# Reading the interface of a minibinder for phenylglyoxylate dehydrogenase subunit gamma

The target is the gamma subunit of NADH-dependent phenylglyoxylate dehydrogenase from Eubacteriales, or possibly one domain of it: MKSELILSGIGGQGTILMGKMVCTAAAQKGYYVTLSPAYGQEKRGGRASCQIAISEEMGSMILSKADTILVMDEKSLKDYENKVKSGGTLIINHSMITTDTQRKDIDVIKIPFTEIATEVATVKSANMVALGAVLKTLTVVTLDDIKEVIKMKMKPALIEQNIKALEAGFHF

The starting design is a 68-residue minibinder: MKKYILVDVLLADQKEGEEPHIVAGPRDENLADDFVEKVKKRFRIKKARVRVIDDNGNVIEYDPRDVN

The predicted pose of the binder on its target:
């Protein structure tokens, strides 16, 4: 079993944190995980993305294509829409992205992360709504796995709101 | 929850200042050294930092090892 993810956005949107949480959860379940963060030099800290491979054997750090790609901004959509494997899933931050992909061979999910986070928690939890949506596409990492990581790693004051946001994204 | 190993990795061709890659995996009966050897065989590494993490999320084994 192998799951390959790309999470891409701009600095401050929390894509690297999302990736690290997936990495922690998968490793705790006995999978090998690679996580390769990338920060855009030409954008002066603009790009904040990571590539994640989860498998029963040690995987690659560089992904030519991925099963699931989350894009948080318009540039990430343009850069990554063609890296979704045929039959894979593209998750689009509808709060910031108004354009569509021209891909017709993939599942496209549009979710307004900021609006949902504001309704159930705070705007600062939009990345947890996004992570919840990503978890809909994964079998190797469950909602409960990530809830456990939240409880272990986050300050107590942030736990309840981030779990609410995570659940809202997962159930959307 | 099981113990796991987390290795922060700087690749041989990685630019200075770039964030490390992460390689993580299960900590079973094998030593952390065996996991690091798998990482070294799989990737070209200039530096690695190893952490072993227990069932509660605490770092219980730390070996800041330079692979160069």
């Amino acid at each position: 079993m192998k799951s390959e993810l790309i999470l891409s956005g701009i600095g401050g949107q929390g894509t690297i944190l999302m990736g690290k949480m997936v990495c922690t959860a998968a490793a705790q379940k006995g999978y090998y995980v690679t996580l390769s963060p990338a920060y855009g030099q030409e954008k002066r800290g603009g790009r904040a993305s990571c590539q994640i491979a989860i498998s029963e054997e040690m995987g690659s750090m560089i992904l030519s294509k991925a099963d699931t790609i989350l894009v948080m901004d318009e540039k990430s959509l343009k850069d990554y829409e063609n890296k979704v494997k045929s039959g894979g899933t593209l998750i689009i931050n509808h709060s910031m992205i108004t354009t569509d992909t021209q891909r017709k061979d993939i599942d496209v999910i549009k979710i307004p992360f900021t609006e949902i986070a504001t309704e159930v928690a705070t705007v600062k939890s939009a990345n947890m709504v996004a992570l919840g949506a990503v978890l809909k596409t994964l079998t190797v990492v469950t909602l409960d796995d990530i809830k456990e990581v939240i409880k272990m790693k986050m300050k107590p004051a942030l736990i309840e709101q981030n779990i609410k946001a995570l659940e809202a994204g997962f159930h959307f | 929850m099981k113990k796991y190993i987390l290795v922060d990795v700087l690749l041989a061709d990685q630019k200075e200042g770039e964030e490390p890659h992460i390689v993580a995996g299960p900590r079973d009966e094998n030593l952390a050294d065996d996991f690091v050897e798998k990482v070294k065989k799989r990737f070209r590494i200039k530096k690695a930092r190893v952490r072993v993490i227990d069932d509660n999320g605490n770092v219980i084994e730390y070996d800041p090892r330079d692979v160069n």

The site centres on the target's strand from Tyr32 to Pro37, flanked by a helix bearing Ala27 and Gln28 and a loop bearing Met58 and Met61. The binder lays its second strand alongside the target's and rests its helix on the loop. Every structure here, and every gain, loss or tie, is a computational estimate rather than a measurement.

## The rim and the binder's helix

The first mutant has glutamine in place of Glu19 and phenylalanine in place of Val39. Its predicted affinity holds steady, so the starting design remains the running best. The pose shifts: position 19 moves from target Tyr39 to Ile16, Leu35 and Pro37, while position 39 trades target Met58 for Met61.

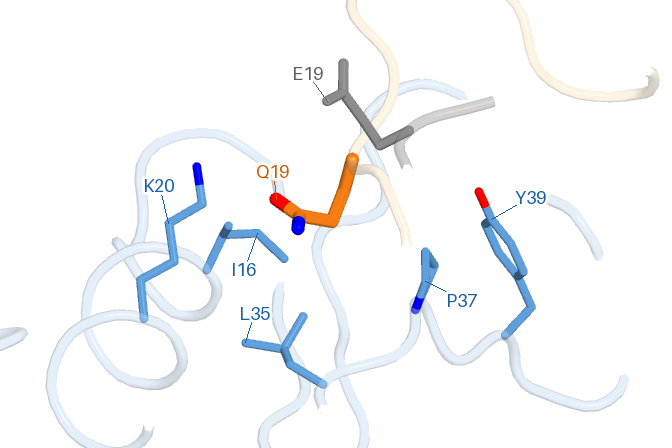
Glutamine in place of Glu19, near target Ile16, Leu35, Pro37 and Tyr39, with the old side chain gray, the new one orange and the target blue. Only one of the repeated predictions is pictured each time, with dashes for its possible hydrogen bonds; a bond that most other predictions lack is treated as absent in the text.

With glutamate in place of Asp8 and serine in place of Tyr62, the binder likely ranks above the running best, and it takes over that role. Neither position holds a steady target contact, so any effect is presumably indirect. Elsewhere, binder Glu19 gains a salt bridge to target Lys20, and binder Lys2 a backbone hydrogen bond to target Gln28.

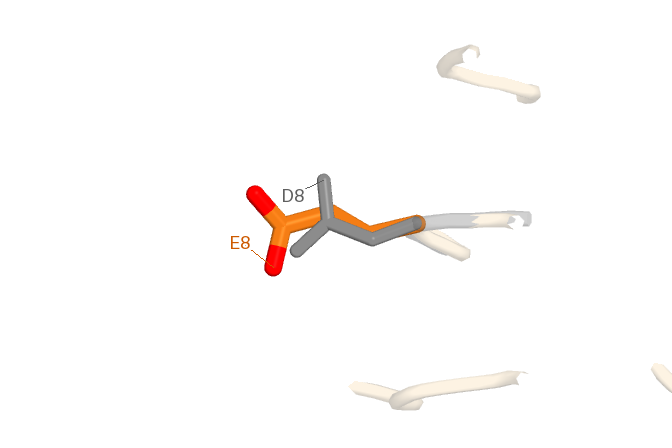
Glutamate in place of Asp8, with no target residue near enough to draw.

Carrying leucine in place of Arg42, threonine in place of Ile45 and lysine in place of Asn56, the binder is unchanged in predicted binding, and the swaps are dropped. Leucine still touches target Met58 but cannot make arginine's hydrogen bonds to the backbone of Met58 and Gly59, which therefore seem dispensable. The other positions contribute little contact.

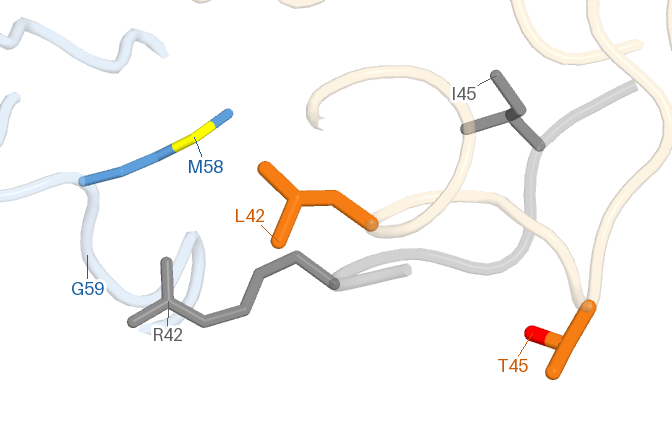
Leucine in place of Arg42 and threonine in place of Ile45, with target Met58 and Gly59.

## The paired strands and neighbouring loops

Phenylalanine in place of Met1 and proline in place of Ala24 make predicted binding deteriorate sharply. Proline lacks an amide hydrogen, and the backbone hydrogen bond to target Val33 disappears. Phenylalanine also gives up methionine's contacts with target Gln28 and Met152, so either swap could be responsible.

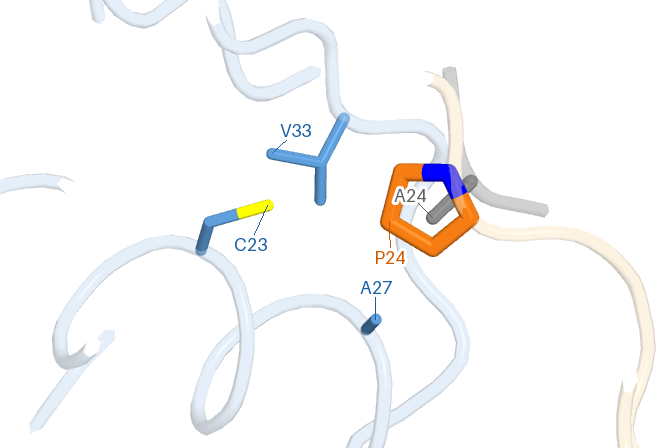
Proline in place of Ala24, beside target Cys23, Ala27 and Val33.

The mutant with alanine in place of both Tyr4 and Glu19, and serine in place of Gly25, looks like a far worse binder in the model. Ala4 keeps the contact with target Ala27 but not Gln28, and uncharged Ala19 forfeits the salt bridge to target Lys20. Ser25, like the glycine, only grazes the target.

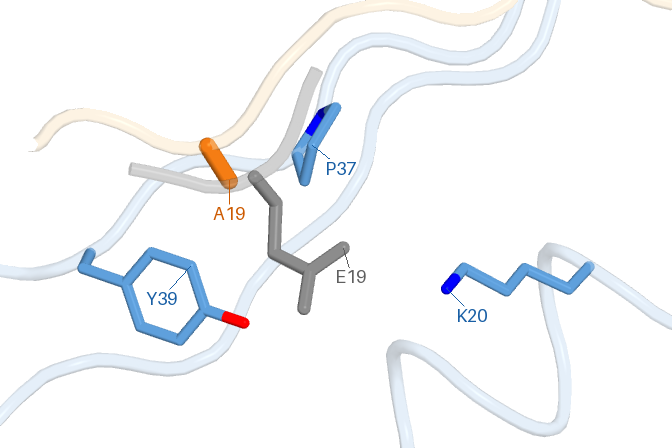
Alanine in place of Glu19, with target Lys20, Pro37 and Tyr39.

For the mutant with glutamate in place of Lys15, aspartate in place of Glu18 and lysine in place of Asn56, predicted affinity improves. It becomes the running best. Asp18 forms a salt bridge with target Lys43, where the longer glutamate had no steady contact. Glu15 has no firm partner, though its charge may suit the region around target Lys43 and Arg44, and Lys56 only brushes target Met152. The bridge is an attractive explanation, but no mutant isolates it.

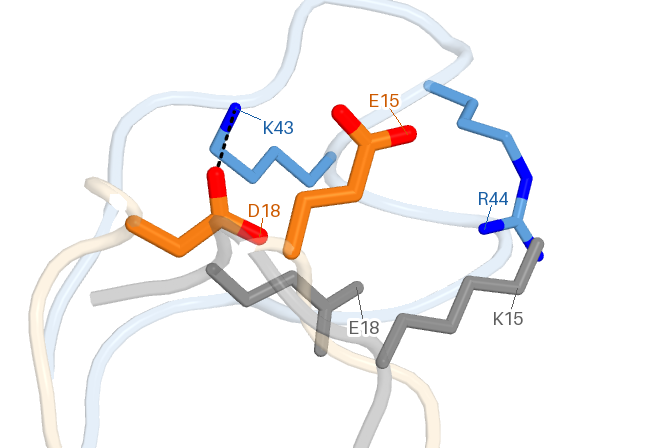
Aspartate in place of Glu18 and glutamate in place of Lys15, with target Lys43 and Arg44.

With glutamate in place of Asp13, glutamine in place of Ala24 and leucine in place of Phe35, the binder likely ranks far below the running best. Gln24 keeps the backbone bond but presses on target Ala27, and the pose shifts, costing the binder's N-terminus contacts with the target helix. Leu35 leaves target Met58 and Met61 for Tyr32, while position 13 stays marginal.

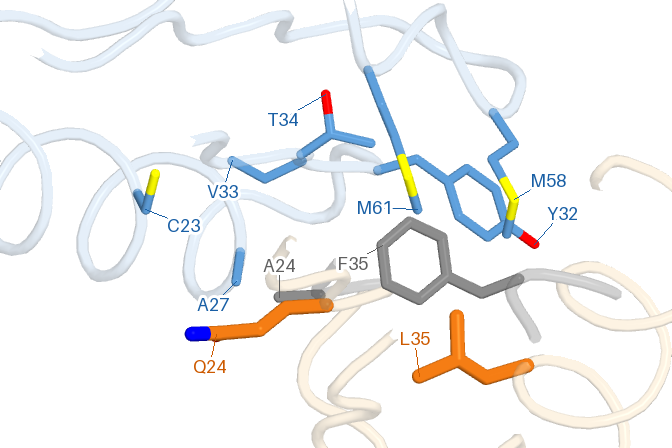
Glutamine in place of Ala24 and leucine in place of Phe35, with target residues including Ala27, Tyr32, Val33, Met58 and Met61.

Carrying tyrosine in place of Leu11 and leucine in place of Ala24, the binder is severely impaired in predicted binding. Position 11 loses its contact with target Tyr39. Leu24 meets target Cys23 and Ala27, and again binder Met1 and Lys2 release target Gln28. Bulk at position 24 may wedge the partners apart.

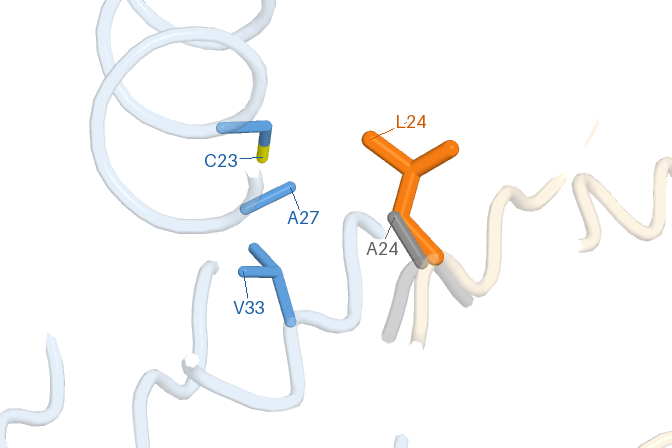
Leucine in place of Ala24, beside target Cys23, Ala27 and Val33.

## The helix against the methionine loop

With asparagine in place of Pro20, leucine in place of Arg27 and proline in place of Lys38, predicted binding deteriorates drastically. No reliable pose emerges, so new contacts cannot be read. Lys38 had touched target Met58 and hydrogen-bonded to the Gly59 backbone, and proline there could also distort the binder's helix. The other two residues had little or no contact.

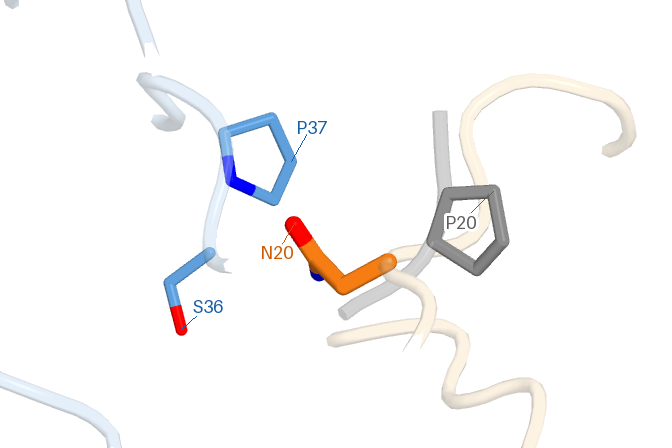
Asparagine in place of Pro20, laid onto the earlier design's pose near target Ser36 and Pro37.

The mutant with arginine in place of Lys38 and isoleucine in place of Lys40 looks like a much worse binder in the prediction. Arg38 stays on target Met58 but misses the Gly59 bond, and the hydrogen bonds to target Gln28 and Ser36 vanish. Position 40 has no steady contact before or after.

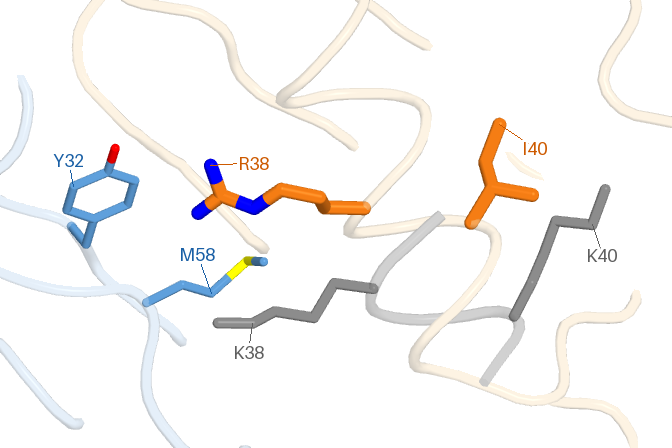
Arginine in place of Lys38 and isoleucine in place of Lys40, with target Tyr32 and Met58 and the old binder laid onto the new pose.

For arginine in place of Lys38 together with glutamate in place of Asp63, computed affinity holds steady, and the running best stands. Here arginine hydrogen-bonds to the backbone of both target Met58 and Gly59, doing much the same job as lysine. Position 63 stays off the interface.

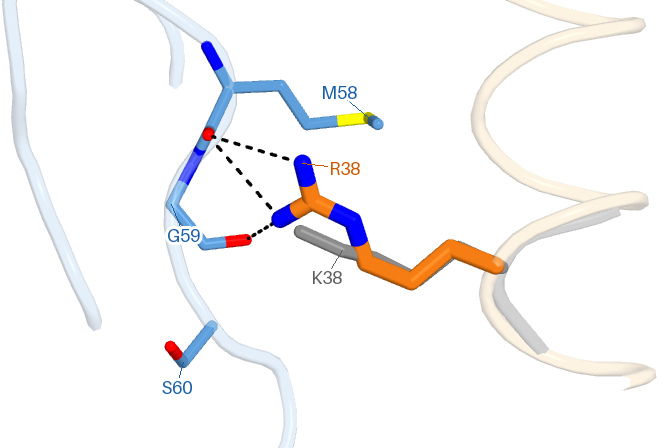
Arginine in place of Lys38, beside target Met58, Gly59 and Ser60.

With aspartate in place of Glu16 and arginine in place of Lys38, the binder likely ranks alongside the running best, which stays. Arginine makes the same bonds, and position 16 has no steady partner. Since arginine is tolerated twice, suspicion for the earlier loss falls on Ile40, although its contacts offer no explanation.

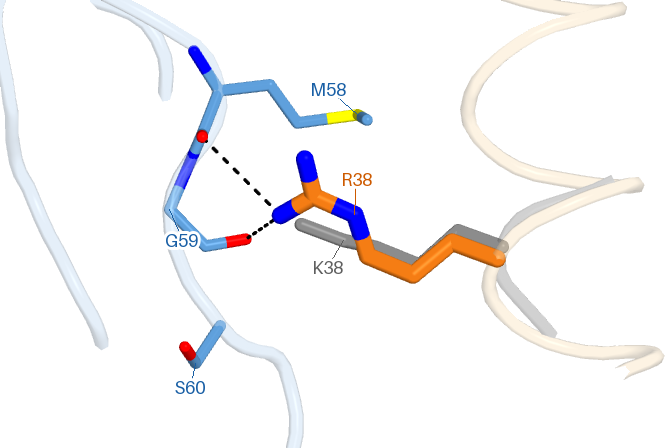
Arginine in place of Lys38, with target Met58, Gly59 and Ser60.

Carrying glycine in place of Gln14, isoleucine in place of Glu29 and leucine in place of Arg42, the binder is greatly impaired in modelled binding. Position 42 moves from target Ile62 to Met58, and Ile29 grazes target Tyr32. Glycine loses the contact with target Tyr39 and may loosen its loop, since binder Asp18 also releases target Lys43. Leu42 was tolerated in an earlier background, making it a weaker suspect.

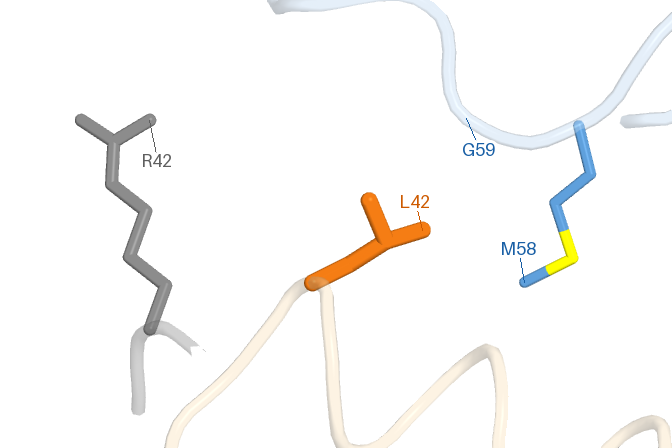
Leucine in place of Arg42, with target Met58 and Gly59 and the old binder laid onto the new pose.

## The second strand and its surroundings

With asparagine in place of Tyr4, phenylalanine in place of His21 and lysine in place of Arg27, predicted binding deteriorates. Phenylalanine retains much of histidine's packing but leaves target Met61 and cannot hydrogen-bond to target Ser36. Asn4 bonds to the backbone of target Ala27 but loses Gln28. Position 27 remains without a partner.

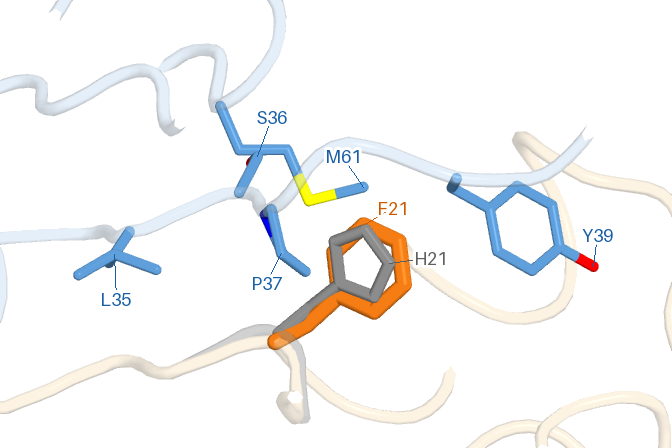
Phenylalanine in place of His21, among target Leu35, Ser36, Pro37, Tyr39 and Met61.

The mutant with methionine in place of Lys2, alanine in place of Lys38 and phenylalanine in place of Arg42 looks like a worse binder in the model. Met2 preserves the backbone bond to target Gln28 and adds contact with Gly30. The loss more plausibly comes from the binder's helix, where Ala38 hardly reaches target Met58, the Gly59 bond is gone and Phe42 leaves target Ile62.

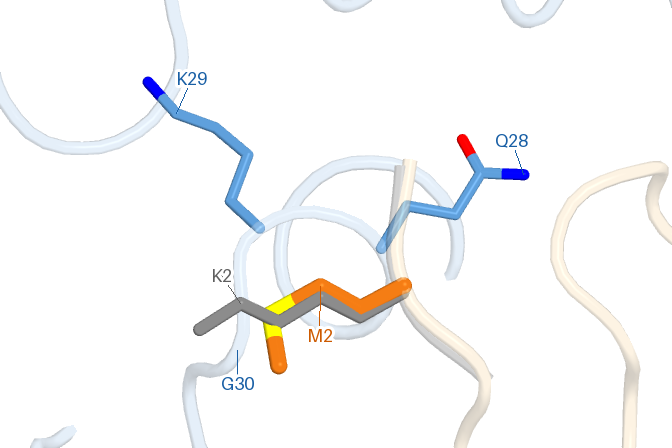
Methionine in place of Lys2, beside target Gln28, Lys29 and Gly30.

For valine in place of His21 and lysine in place of Phe43, predicted affinity declines. Valine only skims the surface that histidine covered and offers target Ser36 no hydrogen bond. The new lysine abandons target Tyr39, Met61 and Ile62, a largely hydrophobic patch that presumably suits a ring better than a charge.

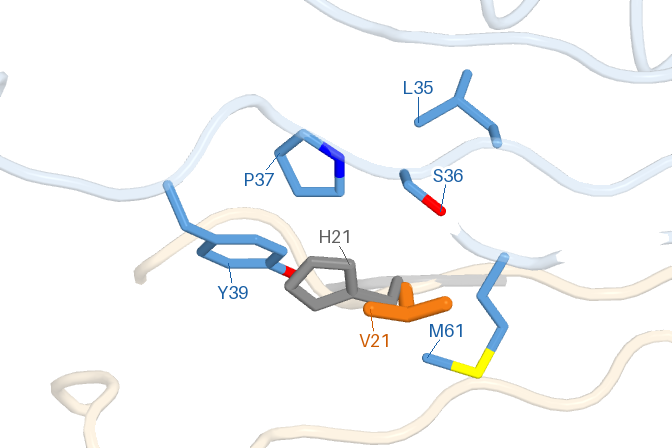
Valine in place of His21, among target Leu35, Ser36, Pro37, Tyr39 and Met61.

With leucine in place of Ile22 and tryptophan in place of Arg27, the binder likely ranks level with the running best, and neither swap is kept. Leucine reproduces the packing on target Cys23 and Leu35 and the backbone bond to Leu35, while Trp27 finds no steady partner. Binder Glu15 gains a salt bridge to target Arg44, and His21 loses its bond to target Ser36, so that bond alone seems not to be decisive.

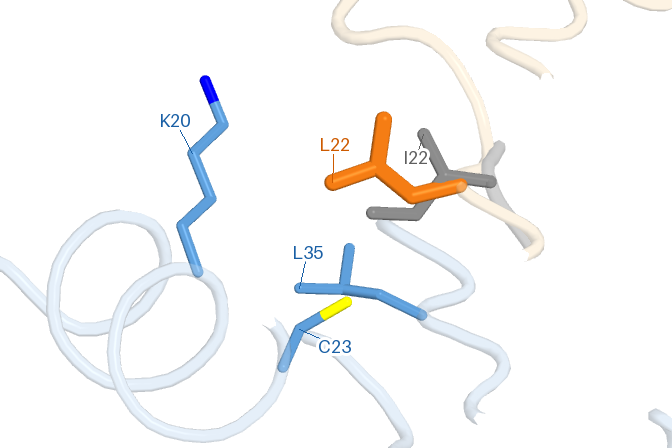
Leucine in place of Ile22, with target Lys20, Cys23 and Leu35.

Carrying leucine in place of Ile22, isoleucine in place of Ala24 and valine in place of Phe35, the binder is heavily impaired in predicted binding. Leu22 loses target Cys23 here, but was just tolerated, which points toward the other swaps. Ile24 meets target Ala27, the pose shifts and the N-terminus again releases target Gln28. Val35 scarcely touches target Met58 and loses Met61.

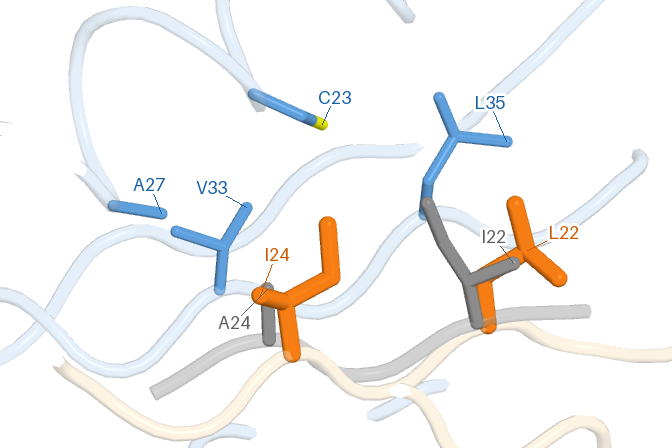
Leucine in place of Ile22 and isoleucine in place of Ala24, with target Cys23, Ala27, Val33 and Leu35.

With glutamine in place of Ile22 and phenylalanine in place of both Pro26 and Leu31, predicted binding deteriorates steeply. Polar Gln22 keeps its hold on target Leu35 but loses Cys23. Phe26 retains target Gly30 and Tyr32, though without proline's backbone restraint, and Phe31 adds target Met58 to Tyr32. These modest contact changes do not single out a cause.

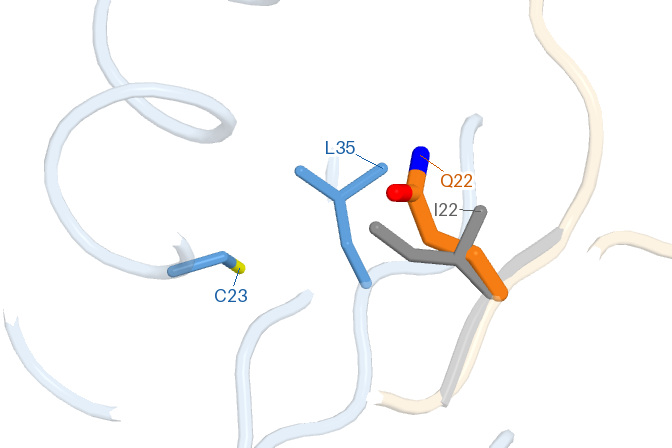
Glutamine in place of Ile22, beside target Cys23 and Leu35.

## What the target asks of a binder

The best design overall carries Glu8, Glu15, Asp18, Lys56 and Ser62. It is predicted to bind far better than the starting design, with a confidently modelled interface.

Its sequence is: MKKYILVEVLLADQEEGDEPHIVAGPRDENLADDFVEKVKKRFRIKKARVRVIDDKGNVIESDPRDVN

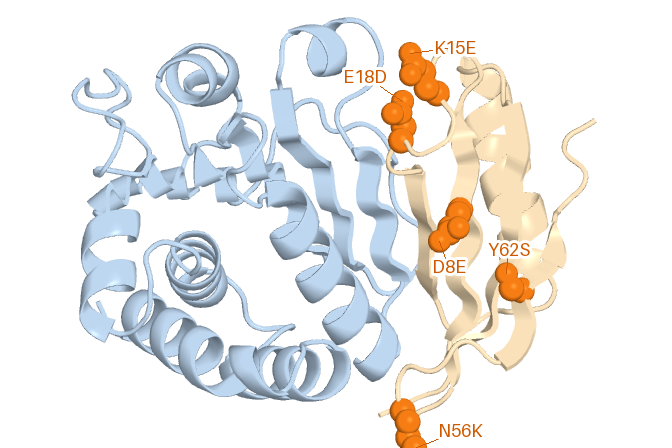
The whole final complex, with the target pale blue, the binder pale orange and the side chains that differ from the start as orange spheres.

The predictions favor a binder strand that pairs through positions 22 and 24 with target Leu35 and Val33. Position 22 suits isoleucine or leucine, and position 24 appears to need a small residue. Every mutant with proline or a larger side chain there fares far worse and loses the N-terminal bond to target Gln28, although each carries other swaps too.

Around this strand, the predictions favor keeping Met1 and Tyr4 against the target helix, His21 against target Ser36 and Pro37, and phenylalanines at 35 and 43 over target Met58, Met61 and Ile62. Position 38 suits lysine or arginine, both able to reach the target loop's backbone. Acidic residues at 18 and 19 complement target Lys43 and Lys20.

The changes to avoid, on the same computed evidence, are bulk at position 24, proline in the paired strand or the helix, and smaller or charged replacements for the aromatic residues at the interface.